Biochemist: Our target is a VapC-family toxin from Brevundimonas, possibly one domain of it; such toxins are typically ribonucleases. Here is its sequence.
Target: MTGYVIDASVFIAGLVEEDQTQTARALLIDAEVSGAVAPGHVLLEVMNGLLMKERRGFIDRAYREEALNRFLGYGLRLDTARQPGAAHRRTMDLADRHGLTVYDAAYLELAQREGLVLGSLDKALRRAALALGVDIAPR
The binder is a minibinder of 64 residues.
Starting design: SKAEEFAKKVLEYFDNKLKELIKEYGGSPEFSEELSKLLEHKERSFRIFVPGAVYDDEYRKRKQ

Modelled complex:
């Protein structure tokens, strides 16, 4: 299986101008073509990131709503159907080992389980991925 | 403008993907389905990201 696990940091950078916006957009375009997947909670993280950008004055309310609608149109598979068990235990173990939140560790667990590249701009998550031999994007 | 430069990069990316598709599927019965999928990806990429690039250009003008 080819493709990427994409976290909220990449989506937010692709939707709202930052230093890494051009790189994030290139990654998101390629990821949709090759296959983009994320844990189900990515929606809430993107919603919160856009809300904070508006509250801090980087975007206005109208743009926030347009950006959210554009995100909802992005071709993304959500990893939502699981039985309790090994995946949850792996996620907790990764969070413990790497000092991550459980929410961040879920991206790493998914990338490791599916053998996918982890797309993230989060330094702690990227560092944890590299320690596990999970390829990261952007490099 | 930076939005125009971005749009040109998106067009170039998809032109290259089309060349790859023709090389792999040209003359095959799967070609029209694969082309449809690629054009859908192209349309979504423009719809999702080009308006943001235009907004970024306009925001920079207001900040100067």
């Amino acid at each position: 299986m080819t493709g990427y696990v994409i976290d909220a940091s990449v989506f937010i950078a692709g939707l709202v101008e930052e230093d890494q916006t051009q790189t994030a957009r290139a990654l998101l375009i390629d990821a949709e073509v090759s296959g983009a997947v994320a844990p189900g909670h990515v929606l809430l993280e993107v919603m919160n990131g856009l809300l904070m950008k508006e509250r801090r004055g980087f975007i206005d309310r109208a743009y926030r709503e347009e950006a959210l609608n554009r995100f909802l149109g992005y071709g993304l598979r959500l990893d939502t159907a699981r039985q309790p068990g090994a995946a949850h235990r792996r996620t907790m173990d990764l969070a413990d080992r790497h000092g991550l939140t459980v929410y961040d560790a879920a991206y790493l667990e998914l990338a490791q389980r599916e053998g996918l590249v982890l797309g993230s701009l989060d330094k702690a998550l990227r560092r944890a991925a590299l320690a596990l031999g999970v390829d990261i994007a952007p490099r | 403008s930076k939005a125009e430069e971005f749009a040109k990069k998106v067009l170039e990316y998809f032109d290259n993907k089309l060349k790859e598709l023709i090389k792999e599927y040209g003359g095959s019965p799967e070609f029209s389905e694969e082309l449809s999928k690629l054009l859908e990806h192209k349309e979504r990429s423009f719809r999702i990201f080009v308006p943001g690039a235009v907004y970024d250009d306009e925001y920079r003008k207001r900040k100067q």
How does it sit?

Structural biologist: Two binder helices lie against the target. From helix 1, Phe6, Tyr13 and Phe14 rest on the target's Ile29, with Phe6 also touching Arg25 and Phe14 reaching Val33. Tyr13 hydrogen-bonds to the target's Asp30. From helix 2, Phe49 covers the target's Arg25, Leu28, Ile29 and Tyr74. Around these contacts are charge pairs: the binder's Arg44 with the target's Glu32, Asp56 with Arg25, and Arg60 with Glu17. Every structure and outcome here is computed: a structure prediction model's confidence in the interface stands in for a lab measurement.

Biochemist: Start with helix 2. Gly52 makes only marginal contact with the target's Arg25, Tyr63 and Arg70. Rate Gly52Ala: helps, hurts or neutral?

Structural biologist: Helps, and by a large margin in the predictions, so Ala52 joins the working design. It still makes only light contact, now with the target's Gly14, Leu15, Arg25 and Tyr63, while the binder's Tyr59 gains a contact with the target's Phe58. Alanine favors a helix more than glycine does, so a steadier helix 2 is a plausible reason.

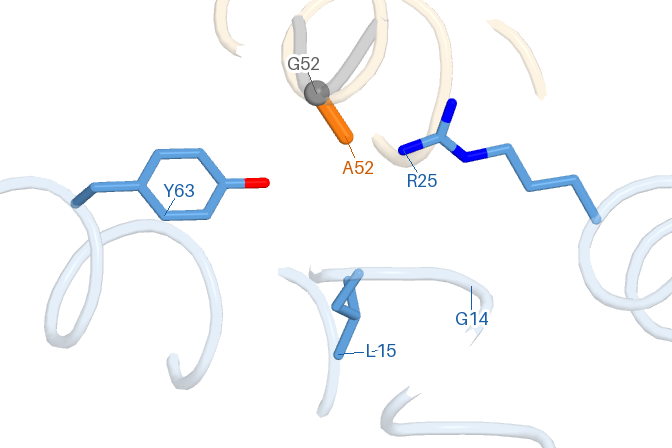
Gly52Ala in close-up, with the old side chain gray, the new one orange and the target's Gly14, Leu15, Arg25 and Tyr63 blue. These views use one predicted model apiece and draw its polar contacts as dashes; the text goes by what most predictions agree on, which may be fewer bonds.

Biochemist: On helix 1, Lys17 lies at the edge, just within reach of the target's Asp30. Could you give me your best estimate of whether Lys17Glu strengthens, weakens or preserves binding?

Structural biologist: Weakens it, by this estimate, and severely. The model no longer settles on a trustworthy placement, so there are no new contacts to read. The replacement puts a negative charge where a positive one faced Asp30, and repulsion probably contributes.

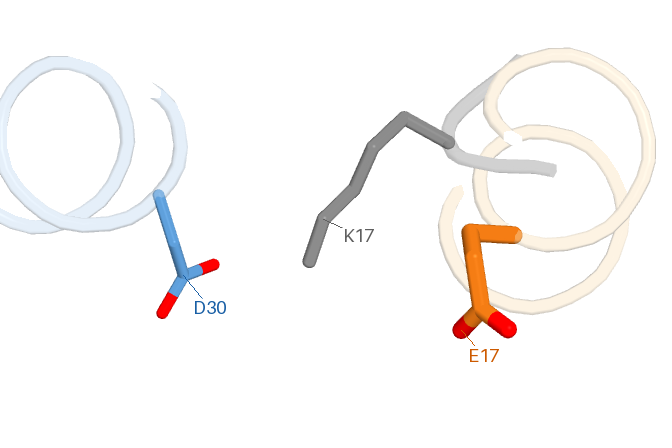
Lys17Glu near the target's Asp30, with the variant laid onto the earlier design's pose.

Biochemist: So Lys17 stays. Phe49 now touches the target's Gly14, Arg25, Leu28, Ile29 and Tyr74. True or false: the Phe49Val design would outperform the working design?

Structural biologist: False; it is predicted to do far worse. The binding pose is lost. Valine is much shorter than phenylalanine, so it probably can't reach across the same surface.

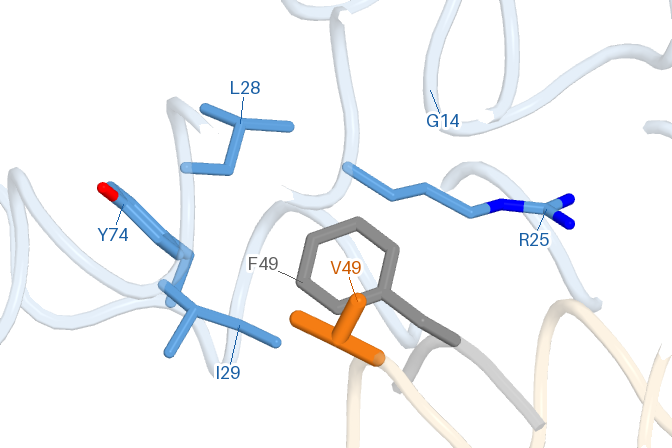
Phe49Val beside the target's Gly14, Arg25, Leu28, Ile29 and Tyr74.

Biochemist: Further along, Asp56 forms a salt bridge with the target's Arg25, though it also sits close to the negative Glu17. Does Asp56Ser strengthen binding?

Structural biologist: No, binding is predicted to get weaker. Ser56 hydrogen-bonds to the target's Glu17 and stays in contact with it, and the binder's Ala52 picks up Leu15. But serine has no charge to pair with Arg25, and losing that salt bridge likely outweighs the gains.

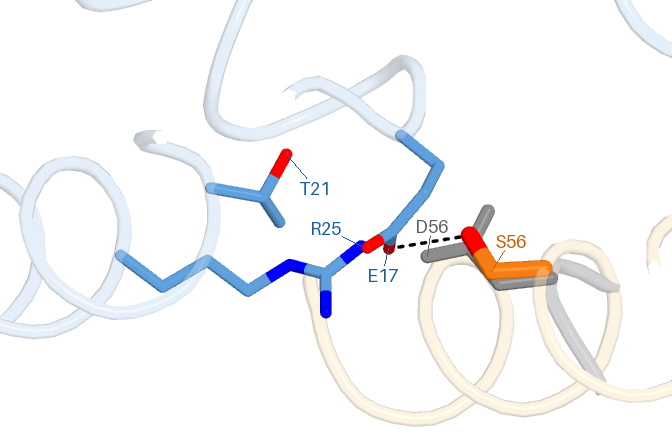
Asp56Ser with the target's Glu17, Thr21 and Arg25.

Biochemist: Asp56 is kept, then. Ala53 merely brushes the target's Arg25. Does Ala53Lys cost us anything in binding?

Structural biologist: Yes, a great deal of predicted binding is lost, and no dependable pose remains. Lysine brings a second positive charge toward Arg25, so repulsion is a reasonable suspicion.

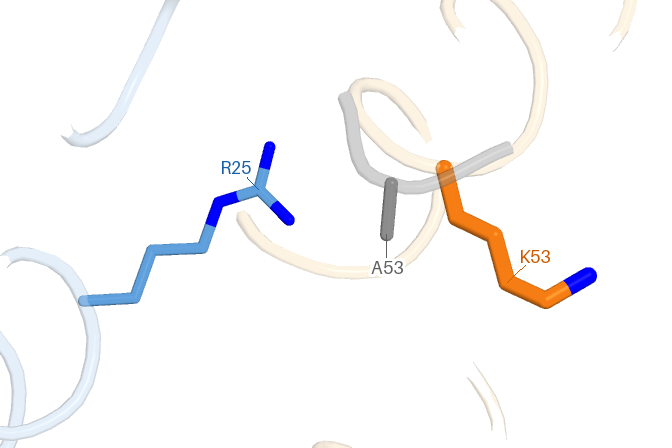
Ala53Lys near the target's Arg25.

Biochemist: Back to Lys17 and its slight contact with the target's Asp30. Rate Lys17Phe: helps, hurts or neutral?

Structural biologist: Hurts, with a large predicted drop. Again the model finds no reliable arrangement. Phenylalanine isn't negative, but it too removes the positive charge near Asp30, and that loss may be what matters.

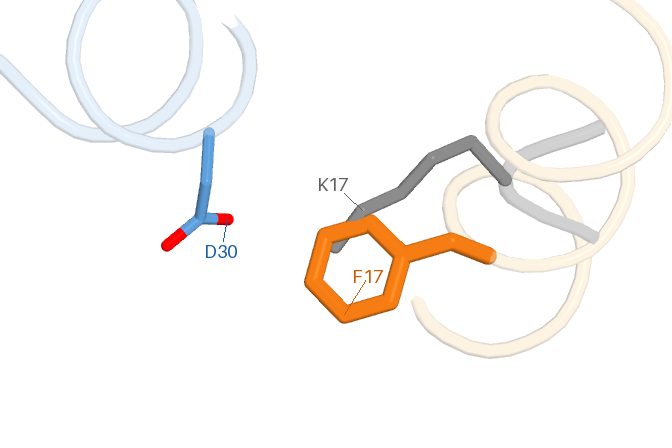
Lys17Phe near the target's Asp30.

Biochemist: One helical turn earlier, Tyr13 lies on the target's Ile29 and Asp30 and hydrogen-bonds to Asp30. What's your best estimate for Tyr13His: stronger, weaker or preserved binding?

Structural biologist: Weaker, by this estimate, and by a wide margin. His13 still touches Ile29 but loses both the contact and the hydrogen bond with Asp30. The smaller ring probably can't do both jobs.

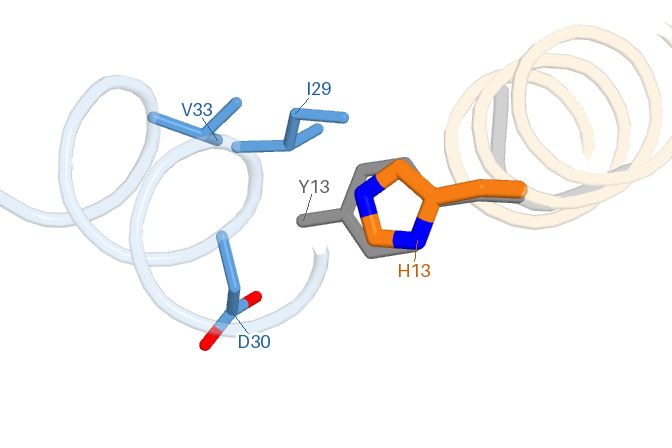
Tyr13His with the target's Ile29, Asp30 and Val33.

Biochemist: Tyr13 stays. Asp56 pairs with the target's Arg25 and sits against Glu17, so a positive side chain might suit Glu17. True or false: Asp56Lys would outperform the working design?

Structural biologist: False; the prediction is far worse, with no credible pose. A lysine here would face Arg25 with a like charge, which likely costs more than any attraction to Glu17 returns.

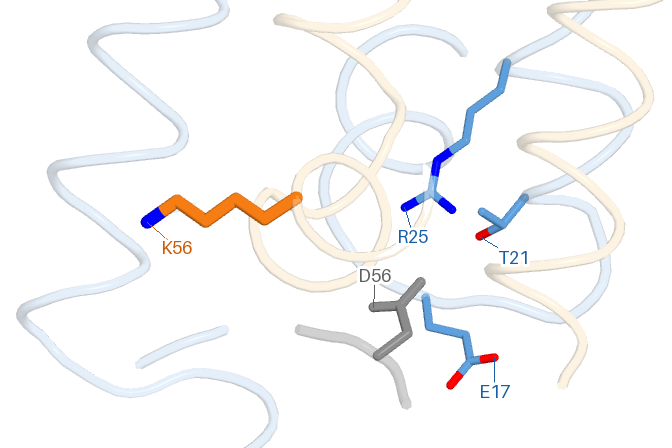
Asp56Lys near the target's Glu17, Thr21 and Arg25, with the variant laid onto the earlier design's pose.

Biochemist: And a large aromatic in place of that same Asp56, with its Arg25 salt bridge and Glu17 contact? Does Asp56Tyr strengthen binding?

Structural biologist: No, the model expects weaker binding. Tyr56 spreads over the target's Val16, Glu17 and Tyr63, but the salt bridge goes. Elsewhere, the binder's Phe49 loses Gly14 and Tyr59 loses Phe58. The added surface doesn't seem to make up for the missing charge.

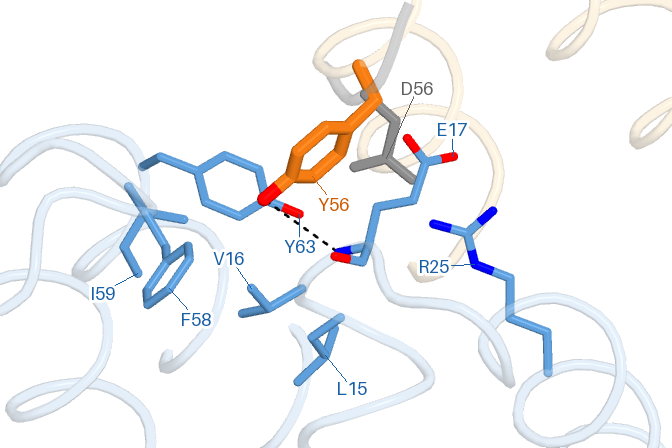
Asp56Tyr among the target's Leu15, Val16, Glu17, Arg25, Phe58, Ile59 and Tyr63.

Biochemist: Asp56 remains. Phe49 still covers the target's Gly14, Arg25, Leu28, Ile29 and Tyr74. Does Phe49Gln, a polar replacement, cost us anything?

Structural biologist: No, it gains predicted binding, so Gln49 enters the working design. That is surprising locally, since Gln49 touches only Ile29. Elsewhere, Lys2 makes a hydrogen bond through its backbone to the target's Gln22, Phe6 reaches Gln22, and Arg44's side chain hydrogen-bonds to the backbone of Gly73. Several contacts also disappear: Arg44 against Glu32, Ile48 against Tyr74 and Pro51 against Arg70. The new polar contacts may compensate, but the contact list doesn't settle it.

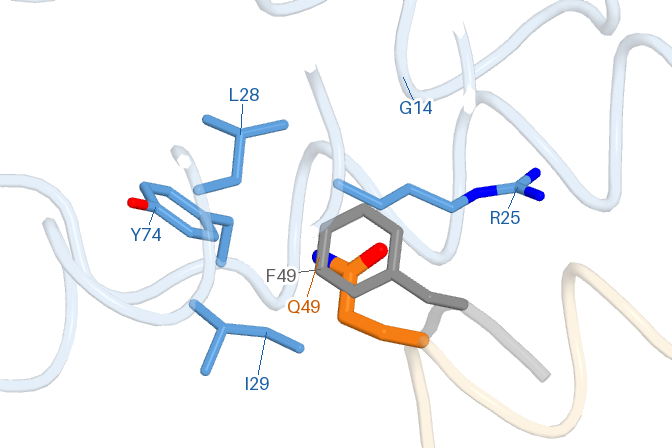
Phe49Gln with the target's Gly14, Arg25, Leu28, Ile29 and Tyr74.

Biochemist: Arg44 now has a salt bridge with the target's Glu32 and that hydrogen bond to Gly73's backbone. Rate Arg44His: helps, hurts or neutral?

Structural biologist: Hurts, with a large predicted loss and no pose to trust. Histidine is shorter and mostly uncharged at neutral pH, so it is a poor stand-in for arginine opposite Glu32.

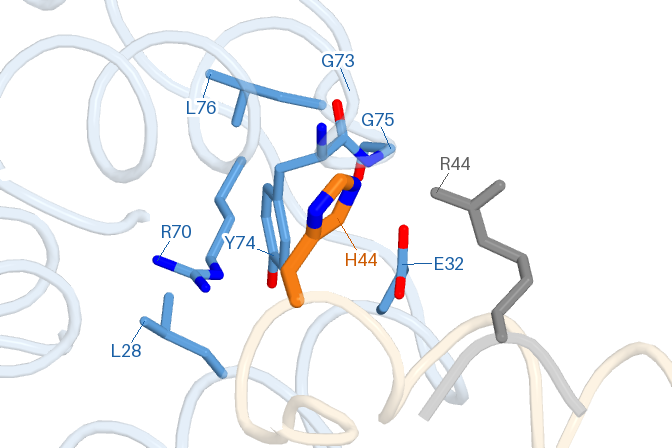
Arg44His near the target's Leu28, Glu32, Arg70, Gly73, Tyr74, Gly75 and Leu76, with the variant laid onto the earlier design's pose.

Biochemist: Arg44 stays. Pro51 sits in helix 2 and only grazes the target's Arg70. Your best estimate for Pro51Gly?

Structural biologist: It strengthens binding, by this estimate, and Gly51 is carried forward. The contacts don't explain it: Gly51 grazes Arg70 just as lightly, while Lys17 loses a salt bridge with the target's Asp30 and His41 loses Glu32. Proline fits poorly inside a helix, so the gain may come from the binder's own backbone.

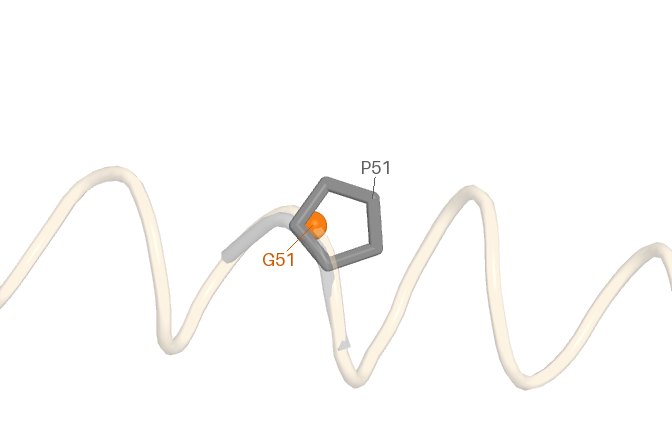
Pro51Gly in close-up, with no target residue near enough to be drawn.

Biochemist: In this version Asp56 keeps its salt bridge with the target's Arg25, touches Glu17 and Tyr63, and hydrogen-bonds to Tyr63. True or false: Asp56Val would outperform the working design?

Structural biologist: False; it is predicted to fall far behind. Val56 still touches Glu17 and Tyr63, but can form neither the salt bridge nor the hydrogen bond. New contacts elsewhere, including Arg47's backbone hydrogen bond to Arg70, Ile48 against Gly73 and a Lys63 salt bridge with Asp60, don't rescue it. Tyr13 also loses Val33.

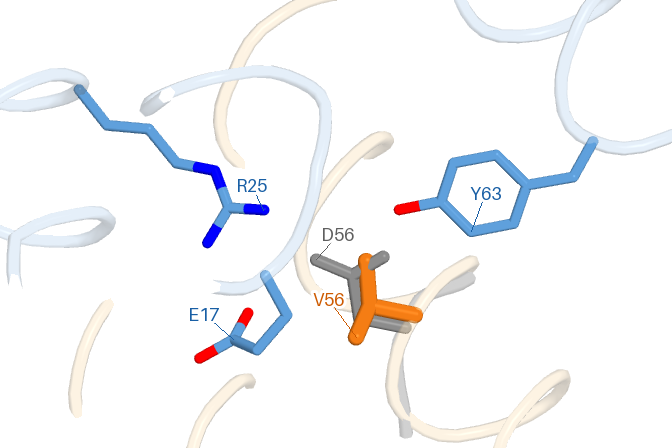
Asp56Val with the target's Glu17, Arg25 and Tyr63.

Biochemist: Gln49 touches only the target's Ile29. With Gly51 now in place, does Gln49Phe strengthen binding?

Structural biologist: No, predicted binding stays about the same, so Gln49 is kept. Phe49 regains Arg25, Leu28 and Tyr74 alongside Ile29, and His41 regains Glu32. The wider contact brings no visible benefit, perhaps because burying more ring surface comes at the expense of polar interactions.

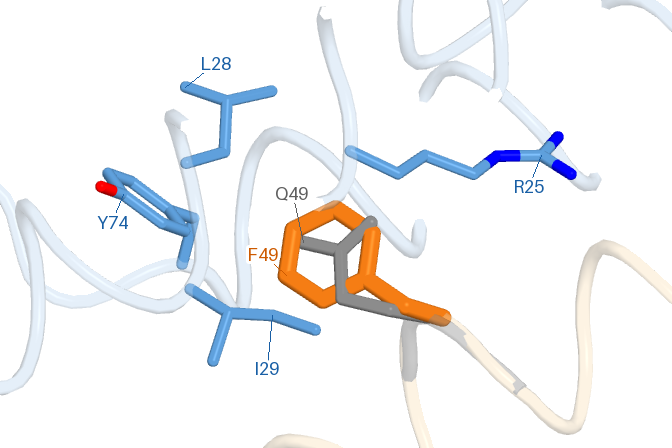
Gln49Phe with the target's Arg25, Leu28, Ile29 and Tyr74.

Biochemist: Ala53 still just brushes the target's Arg25. Does Ala53Phe cost us anything?

Structural biologist: No cost; binding is predicted to hold, without improving, so Ala53 stays. Phe53 covers Thr21, Gln22 and Arg25. Phe6 also gains Ala26, Lys9 gains Gln22 and His41 gains Glu32. An uncharged ring seems tolerable beside Arg25, but why so many added contacts yield no gain is unclear.

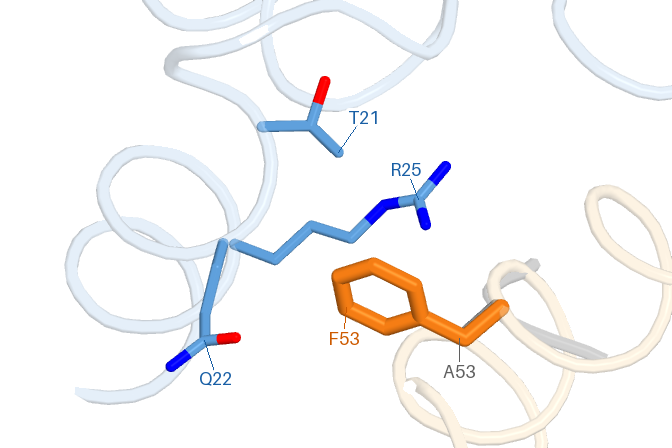
Ala53Phe with the target's Thr21, Gln22 and Arg25.

Biochemist: On helix 1, Phe14 rests on the target's Ile29 and Val33. Rate Phe14Ile: helps, hurts or neutral?

Structural biologist: Hurts, and the predicted loss is large, with the pose no longer dependable. Isoleucine is greasy too, but it lacks the broad, flat ring that probably fills this spot.

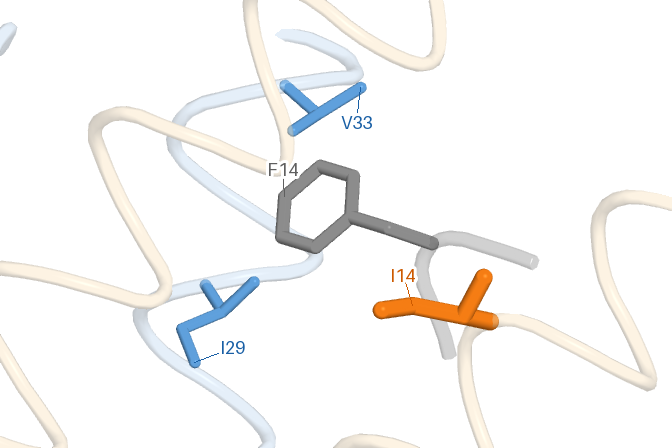
Phe14Ile beside the target's Ile29 and Val33.

Biochemist: And Phe14Val, at the same contact with Ile29 and Val33? Does your best estimate change?

Structural biologist: No, it weakens binding by this estimate, again heavily and without a reliable pose. Valine is smaller still, consistent with a need for aromatic bulk.

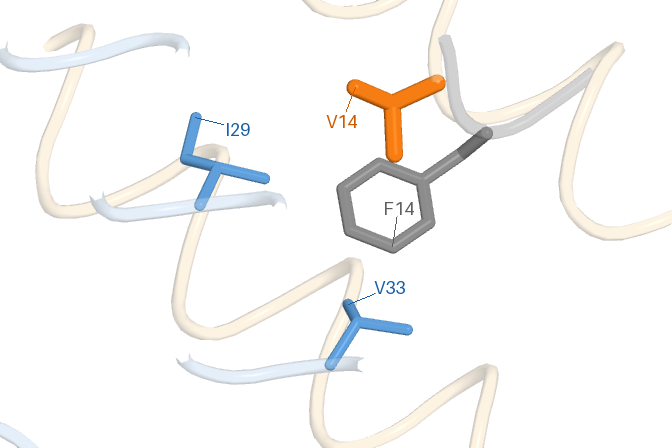
Phe14Val near the target's Ile29 and Val33, with the variant laid onto the earlier design's pose.

Biochemist: So which design stands as the overall best?

Structural biologist: The one carrying Gly52Ala+Phe49Gln+Pro51Gly, predicted to be far better than the start.
Final design: SKAEEFAKKVLEYFDNKLKELIKEYGGSPEFSEELSKLLEHKERSFRIQVGAAVYDDEYRKRKQ

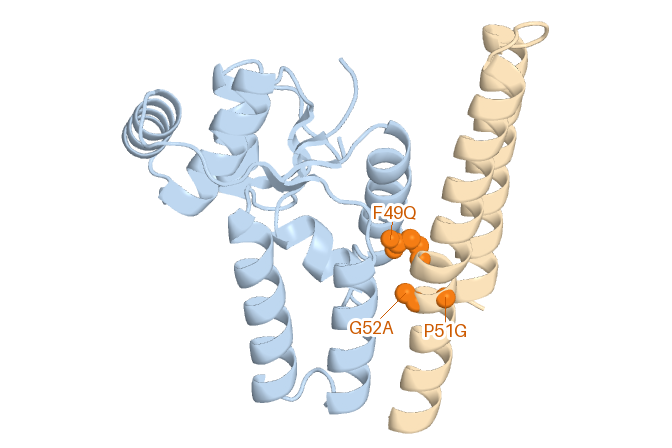
The whole final complex, with the target pale blue, the binder pale orange and the side chains that differ from the start shown as orange spheres.

Biochemist: What does this target want from a binder?

Structural biologist: The predictions favor aromatic side chains on helix 1 over the target's Ile29 and Val33. Keep Phe14, since smaller aliphatic residues fail there, and keep Tyr13, which adds a hydrogen bond to Asp30. Phe6 lies on the same patch but is untested. Keep Lys17 as well: both replacements fail badly, although its salt bridge with Asp30 can vanish without harm.

On helix 2, keep Asp56 opposite the target's Arg25; serine, tyrosine, lysine and valine all do worse. Keep Arg44 for Glu32 and the backbone of Gly73. Arg60's salt bridge with Glu17 looks useful, but no replacement tests it.

Biochemist: And the less obvious positions?

Structural biologist: At 49, glutamine beats phenylalanine while Pro51 is present, but the two tie once Gly51 is there, so the preference depends on context. Valine fails. At 53, alanine or phenylalanine is acceptable, but avoid lysine near Arg25. Alanine at 52 and glycine at 51 are favored, probably more for the helix than for direct contact. Above all, don't trade a well-placed charge for extra surface: at Asp56, the predictions go against it each time.